The target is a putative pterin-4-alpha-carbinolamine dehydratase from Chloroflexota.

Target sequence: MDELLSYTQVSHALTSLEGWMFEDEKSIFRRFVFATHIDALGFVVRVAATAEVLDHHPEIQWVFNRVDVILTTHDAGGVTPKDLALAAKINALET

Starting nanobody, numbered sequentially along the chain: QVQLVESGGGLVQPGGSLRLSCAASGFKLMVYMFNWYRQVPGQGLEWVTSIENETNITYADSVKGRFTVSRDNPKSTVSLQMNSLKPEDTGVYYCMAYRQRPNAEEHWGQGTQVTVSS

Structure prediction before any mutation:
């Protein structure tokens, strides 16, 4: 079972996770904006593939060219190292 | 009920320094991005700086290198250190809290006067 991280631990980790912010006490998010709807679709597919490999899945909210990715670990009731690892891998997709 | 209160303004000579503080109450600071704006006489409202988290900070060209913004989420404060002040920095400085999700929220303080003059 993944360890629930404290506010301070998550806050520290966010300093190296560009663009990620607290959604609330239990989750983090990042908003991605693309030039086109099709670019956003491609990103969503790559996020889903990444999540499947890690066996940890985000909430994805997609509107036209904008994709919000929200991460939490429901079983733990908040942010865990799995969320942070997935956030880092998602950031790597932008290159 | 969200409230922001700026403090630390005053009269200072050119080249001097001031530290503005923005105290927040009624909400959890960690979910907000913070901005400083200033209302310059005769020019309207001007963006000064934004701080999203400890690593995502931006500054207007006119203040870059002279101003430093920081936040302390546990203490519910945001600070603006203003160094090498110039007469053109004179204005009313506003702290603004912004949140994108789940719905956009925008909260403004009352402002604090900064006057840079001989």
């Amino acid at each position: 079972m993944d360890e629930l991280l404290s506010y301070t631990q998550v806050s520290h980790a966010l300093t190296s996770l560009e663009g990620w912010m607290f959604e609330d006490e239990k989750s983090i998010f990042r908003r991605f904006v693309f030039a086109t709807h099709i670019d956003a679709l491609g990103f969503v597919v790559r996020v889903a593939a990444t999540a499947e490999v890690l066996d940890h899945h985000p909430e994805i909210q997609w509107v036209f060219n904008r994709v919000d990715v929200i991460l939490t670990t429901h079983d733990a009731g908040g942010v865990t190292p799995k969320d942070l690892a997935l956030a880092a891998k998602i950031n790597a997709l932008e290159t | 009920q969200v409230q922001l209160v700026e403090s630390g303004g005053g009269l200072v000579q050119p080249g001097g320094s001031l530290r503005l503080s923005c105290a927040a109450s009624g909400f959890k600071l960690m979910v907000y991005m913070f901005n400083w704006y200033r209302q310059v006489p005769g020019q309207g409202l001007e963006w000064v700086t934004s701080i999203e988290n400890e690593t995502n900070i931006t500054y207007a060209d006119s203040v870059k290198g002279r101003f430093t913004v920081s936040r302390d989420n546990p203490k519910s404060t945001v600070s603006l250190q203003m160094n090498s002040l110039k007469p053109e920095d004179t204005g009313v400085y506003y702290c603004m809290a912004y949140r994108q999700r789940p719905n956009a929220e925008e909260h403004w303080g009352q402002g604090t006067q900064v006057t840079v003059s001989s």

The structures and binding effects described here are plausible, but they are computed, not measured.

Val31, in the binder's CDR1, rests against Phe22 on a strand of the target. What does Val31Thr do?

Prediction: Predicted affinity falls, and the starting design remains the baseline. The variant has no reliable bound structure. Threonine is shaped like valine but trades a methyl for a hydroxyl, which probably suits the face of a nonpolar ring less well.

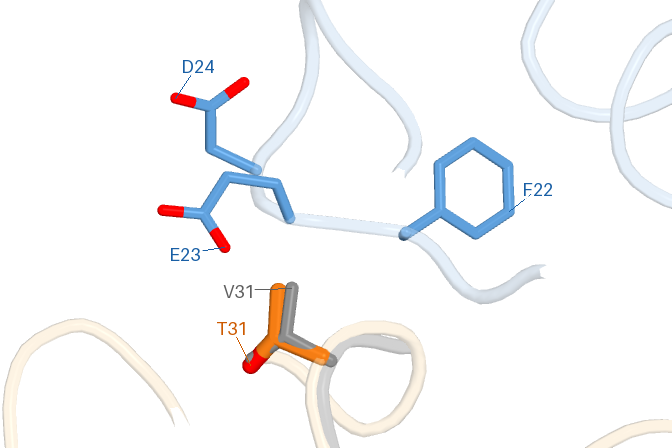
Val31Thr near target Phe22, Glu23 and Asp24, with the old side chain in gray, the new one in orange and target residues in blue. In every panel, a dashed line is a polar contact in that particular model; the text goes by what most predictions agree on, which may be fewer bonds.

Next door, the binder's Met30 lies against target Tyr7, Phe22 and Glu25. How does Met30Phe fare?

Prediction: Predicted binding is much stronger, and this variant becomes the baseline. Phe30 keeps the methionine's partners and adds target Asp24. Elsewhere, binder Asn53 gains contact with target Thr15, while framework Asn73 loses its hydrogen bond to target Tyr7. A rigid ring probably fits the aromatic Tyr7 and Phe22 better than a flexible chain does.

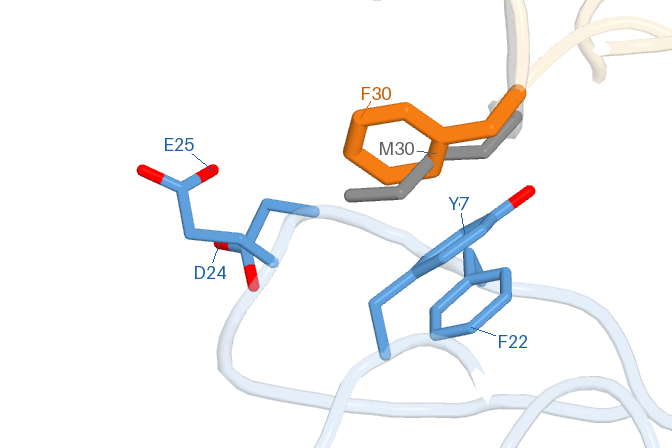
Met30Phe with target Tyr7, Phe22, Asp24 and Glu25.

Pro102 in CDR3 only grazes target Glu23. What follows from Pro102Arg?

Prediction: The variant is expected to be a much weaker binder than the baseline. It cannot be placed on the target with confidence. Although arginine could in principle pair with the glutamate, proline may matter more by holding CDR3 in shape.

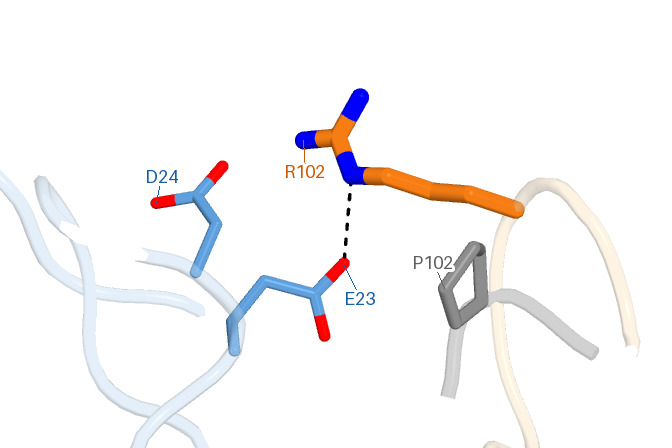
Pro102Arg beside target Glu23 and Asp24.

The baseline's Phe30 contacts target Tyr7, Phe22, Asp24 and Glu25. What happens with a different ring, Phe30His?

Prediction: Predicted affinity is far lower. His30 touches Tyr7 and Phe22 but neither acidic residue, and binder Glu52 loses contact with target Met21. The smaller, more polar ring likely covers this patch poorly.

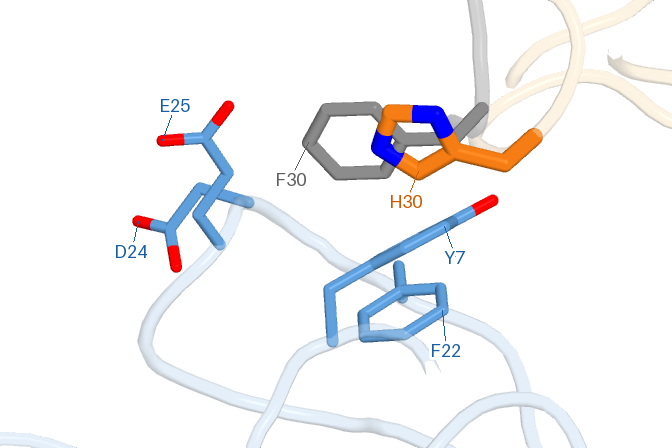
Phe30His among target Tyr7, Phe22, Asp24 and Glu25.

Suppose the same phenylalanine, between those aromatic and acidic target residues, is replaced by a charged chain. How does Phe30Glu compare?

Prediction: The edit is expected to reduce affinity sharply. No dependable pose emerges, but a carboxylate here would plausibly be repelled by target Asp24 and Glu25 while giving up the aromatic packing.

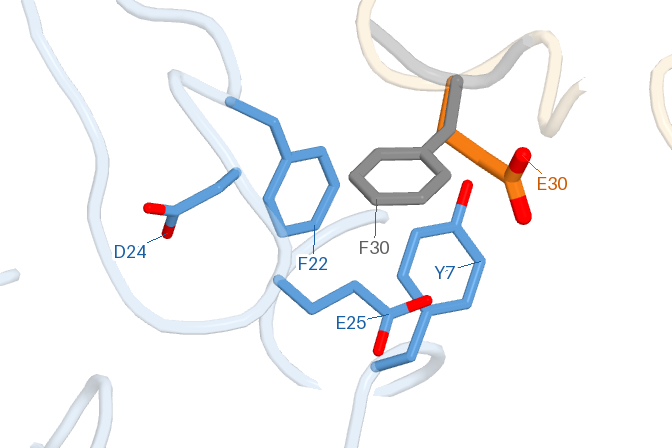
Phe30Glu with target Tyr7, Phe22, Asp24 and Glu25.

Arg101 in CDR3 forms salt bridges with target Glu23 and Asp68, hydrogen-bonds to Gln61 and lies against Glu23, Phe29 and Ile70. It also sits near the like charge of target Arg31. What is the effect of Arg101Asn?

Prediction: Predicted binding is much weaker, and the variant's placement is uncertain. Short, neutral asparagine cannot form the salt bridges, a loss that seems to outweigh any relief from repulsion by Arg31.

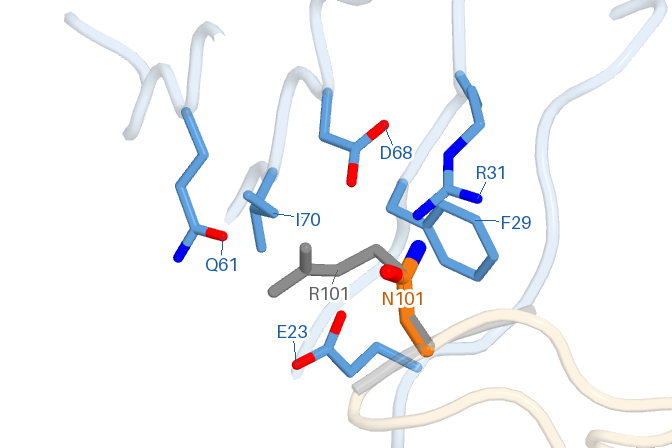
Arg101Asn laid onto the baseline pose, with target Glu23, Phe29, Arg31, Gln61, Asp68 and Ile70.

Another CDR3 arginine, Arg99, hydrogen-bonds to the backbone of target Glu23. What does Arg99Thr bring?

Prediction: Predicted affinity falls steeply, with no trustworthy structure to inspect. Threonine may fail to preserve the hydrogen bond, and it removes a positive charge near an acidic stretch of the target.

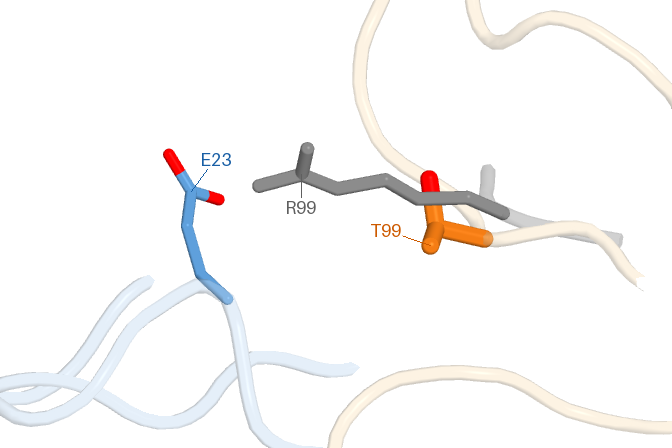
Arg99Thr laid onto the baseline pose, beside target Glu23.

In the baseline, Glu54 of CDR2 just brushes Thr15 on a target helix. How does the charge reversal Glu54Arg turn out?

Prediction: This variant is expected to be a far weaker binder. Arg54 also just brushes Thr15, but the binder shifts on the target and its Asn53 loses contact with that threonine. The shift may be responsible, since the contacts at position 54 do not explain the drop.

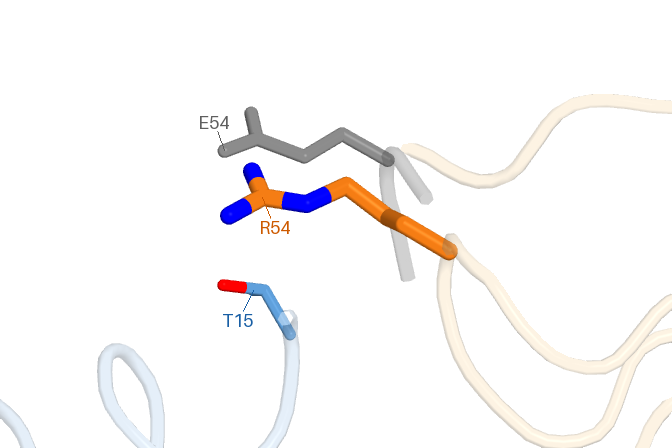
Glu54Arg next to target Thr15.

Lys28 in CDR1 leans on Glu25 in a target loop and forms a salt bridge with it. What about Lys28Glu?

Prediction: Predicted affinity is lower. Glu28 puts a negative charge close to Glu25, and binder Asn53 no longer touches target Thr15. Turning an attraction into a repulsion is the likely cost.

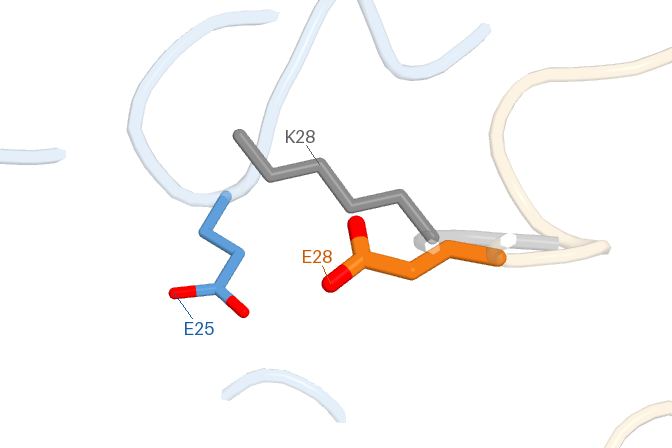
Lys28Glu next to target Glu25.

Binder Arg101 combines salt bridges to target Glu23 and Asp68 with a hydrogen bond to Gln61 and packing against Phe29 and Ile70. How does Arg101Tyr fare?

Prediction: The edit is expected to reduce affinity greatly, and no clear binding mode is found. Tyrosine offers bulk and a hydrogen-bonding group but, like asparagine, no charge. Together the two variants suggest that this site needs a long, positive side chain.

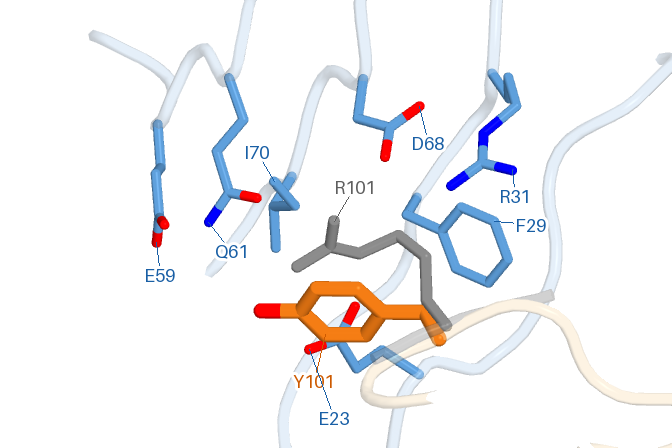
Arg101Tyr laid onto the baseline pose, with target residues including Glu23, Phe29, Gln61, Asp68 and Ile70.

Asn56 in CDR2 makes only glancing contact with target Gly19. What does Asn56Phe do?

Prediction: Predicted affinity rises, and the variant, carrying both Phe30 and Phe56, becomes the baseline. The new ring lies across target Thr15, Ser16, Leu17 and Glu18, where the helix runs into a loop, and binder Glu54 now settles against Thr15. Phenylalanine appears to cover surface that asparagine left unused.

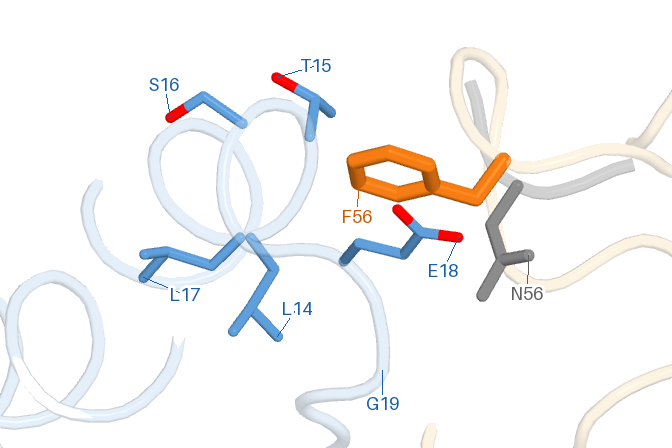
Asn56Phe along the target stretch from Leu14 to Gly19.

Tyr32 in CDR1 scarcely reaches Met21 on the target strand. What is the result of Tyr32Ile?

Prediction: Predicted binding is far weaker than the baseline's, and the pose is unreliable. So slight a contact does not explain this. The tyrosine may instead support the binder's own loops.

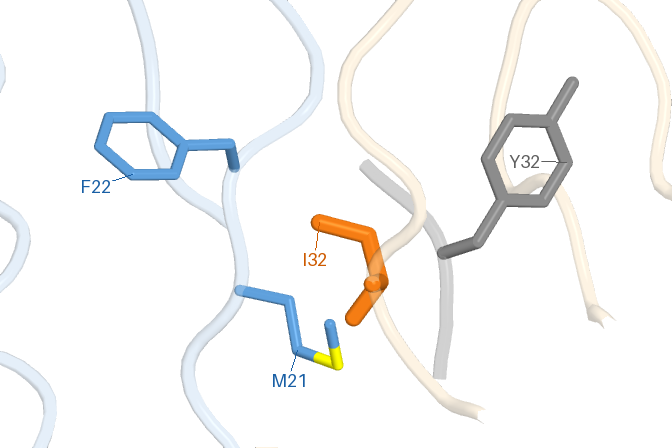
Tyr32Ile laid onto the baseline pose, near target Met21 and Phe22.

How does Tyr32Pro fare at that same position on the fringe of target Met21?

Prediction: Predicted affinity is much lower, again without a credible bound structure. Proline restricts the backbone and could distort CDR1, but the isoleucine result points to loss of the tyrosine itself as a shared cause.

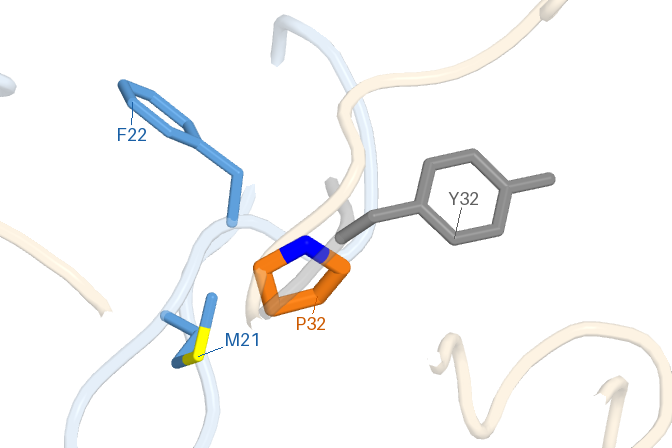
Tyr32Pro laid onto the baseline pose, near target Met21 and Phe22.

Binder Phe56 spans target Thr15 through Glu18. What happens when Phe56Ser puts a small polar group there?

Prediction: The variant is expected to be a weaker binder. Ser56 has no consistent target partner. Binder Val31 and Met33 also lose contact with target Phe22 and Met21, respectively, and binder Asn53 loses a hydrogen bond to the backbone of target Leu14. The ring may therefore help seat the wider interface.

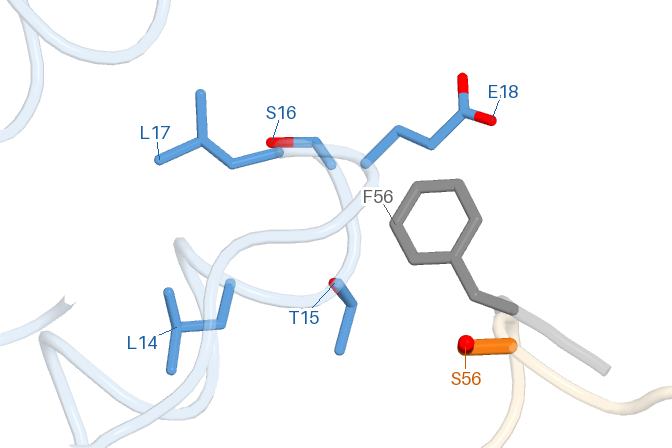
Phe56Ser with target Leu14 through Glu18.

Thr55 in CDR2 sits against target Thr15 and hydrogen-bonds to its backbone. What does Thr55Gln change?

Prediction: Predicted binding is weaker. Gln55 still touches Thr15 but lacks the hydrogen bond, and binder Asn53 and Glu54 lose their packing against that residue. The longer, more flexible glutamine probably cannot reproduce threonine's close fit.

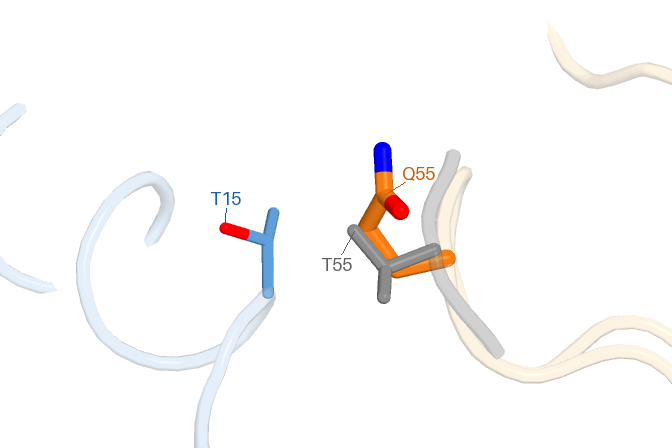
Thr55Gln beside target Thr15.

Back in CDR1, Phe30 meets target Tyr7, Phe22, Asp24 and Glu25. How does the aliphatic replacement Phe30Leu compare?

Prediction: Predicted affinity falls. Leu30 retains Tyr7 and Phe22 but misses Asp24 and Glu25. Histidine has the same partners yet costs more against its own baseline, which suggests that nonpolar character helps here. Leucine and methionine both trail phenylalanine, so a broad, flat ring seems to help further.

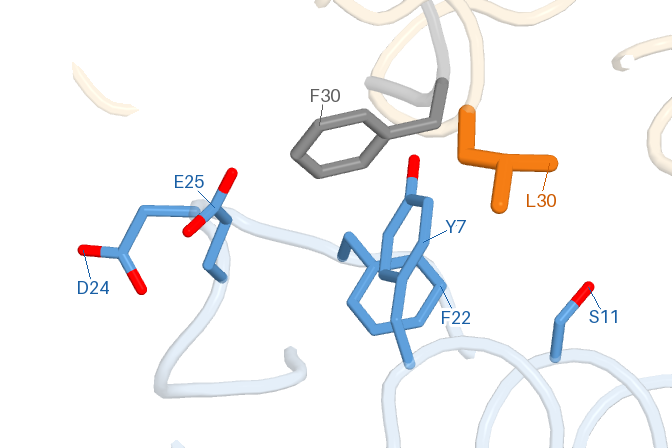
Phe30Leu with target Tyr7, Ser11, Phe22, Asp24 and Glu25.

What follows if Phe56Asp replaces the binder ring that covers target Thr15, Ser16, Leu17 and Glu18?

Prediction: The edit is expected to reduce affinity by a wide margin. Asp56 makes no lasting contact, binder Asn53 loses its hydrogen bond to target Leu14, and both Asn53 and Glu54 come away from target Thr15. Beyond the lost packing, a negative charge may be unwelcome near target Glu18 and the carbonyls at the helix end.

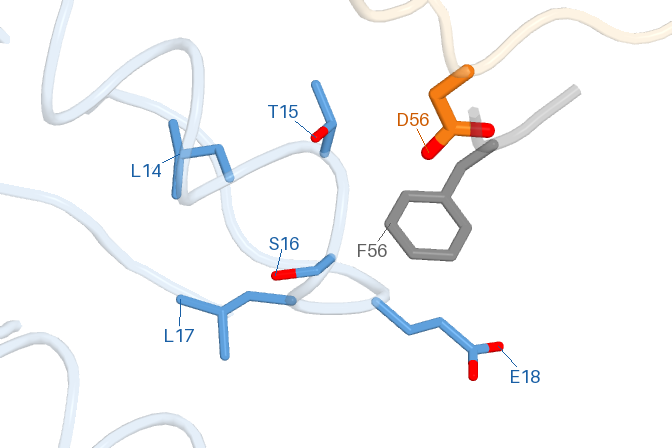
Phe56Asp with target Leu14 through Glu18.

Phe56Leu places a branched nonpolar chain where the binder's ring meets that same Thr15 to Glu18 stretch. What is its effect?

Prediction: Predicted binding is much weaker. Leu56 finds no stable partner. Binder Asn73 regains its hydrogen bond to target Tyr7, but binder Met33 loses target Met21, and binder Asn53 loses its contacts with target Leu14 and Thr15. Hydrophobicity alone seems insufficient without the ring's shape and reach. The contacts do not clearly explain why leucine fares worse than serine.

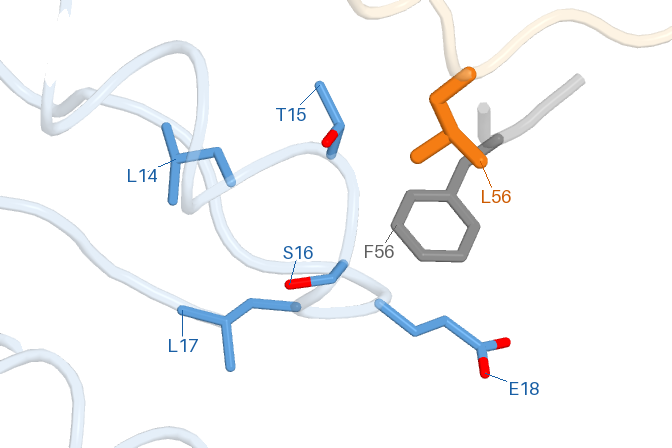
Phe56Leu with target Leu14 through Glu18.

The best design overall carries Met30Phe and Asn56Phe. Its predicted affinity is far higher than that of the starting nanobody, and its interface is modelled with confidence.

Final sequence: QVQLVESGGGLVQPGGSLRLSCAASGFKLFVYMFNWYRQVPGQGLEWVTSIENETFITYADSVKGRFTVSRDNPKSTVSLQMNSLKPEDTGVYYCMAYRQRPNAEEHWGQGTQVTVSS

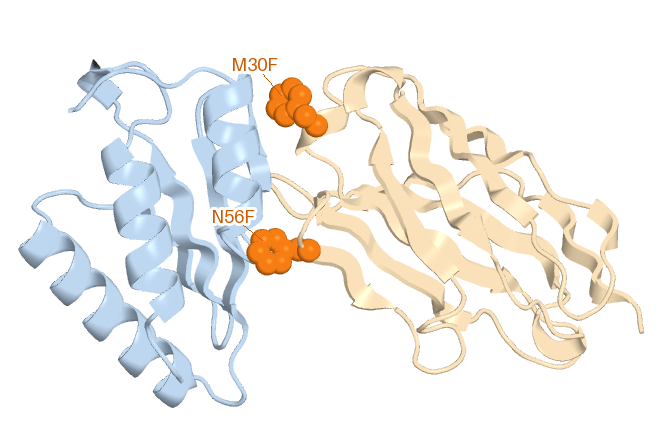
The whole final complex, with the target in pale blue, the binder in pale orange and the side chains from Met30Phe and Asn56Phe as orange spheres.

Against this target, the predictions favor phenylalanine at two binder positions: 30, against target Tyr7, Phe22, Asp24 and Glu25, and 56, across target Thr15 to Glu18. They also favor long, positive side chains facing the target's acidic residues. Binder Arg101 bridges to Glu23 and Asp68, Lys28 pairs with Glu25, and Arg99 hydrogen-bonds to the backbone of Glu23. Compact binder residues complete the fit, with nonpolar Val31 on target Phe22, and Asn53 and Thr55 hydrogen-bonding to the target's helix backbone.

The predictions argue against acidic residues at binder positions 28, 30 and 56, smaller or more polar replacements for either phenylalanine, neutral replacements for Arg99 or Arg101, a polar residue at 31 and a longer one at 55. They also favor keeping binder Tyr32, Glu54 and Pro102, where the edits tried sharply lower predicted affinity even though these residues make little direct contact with the target.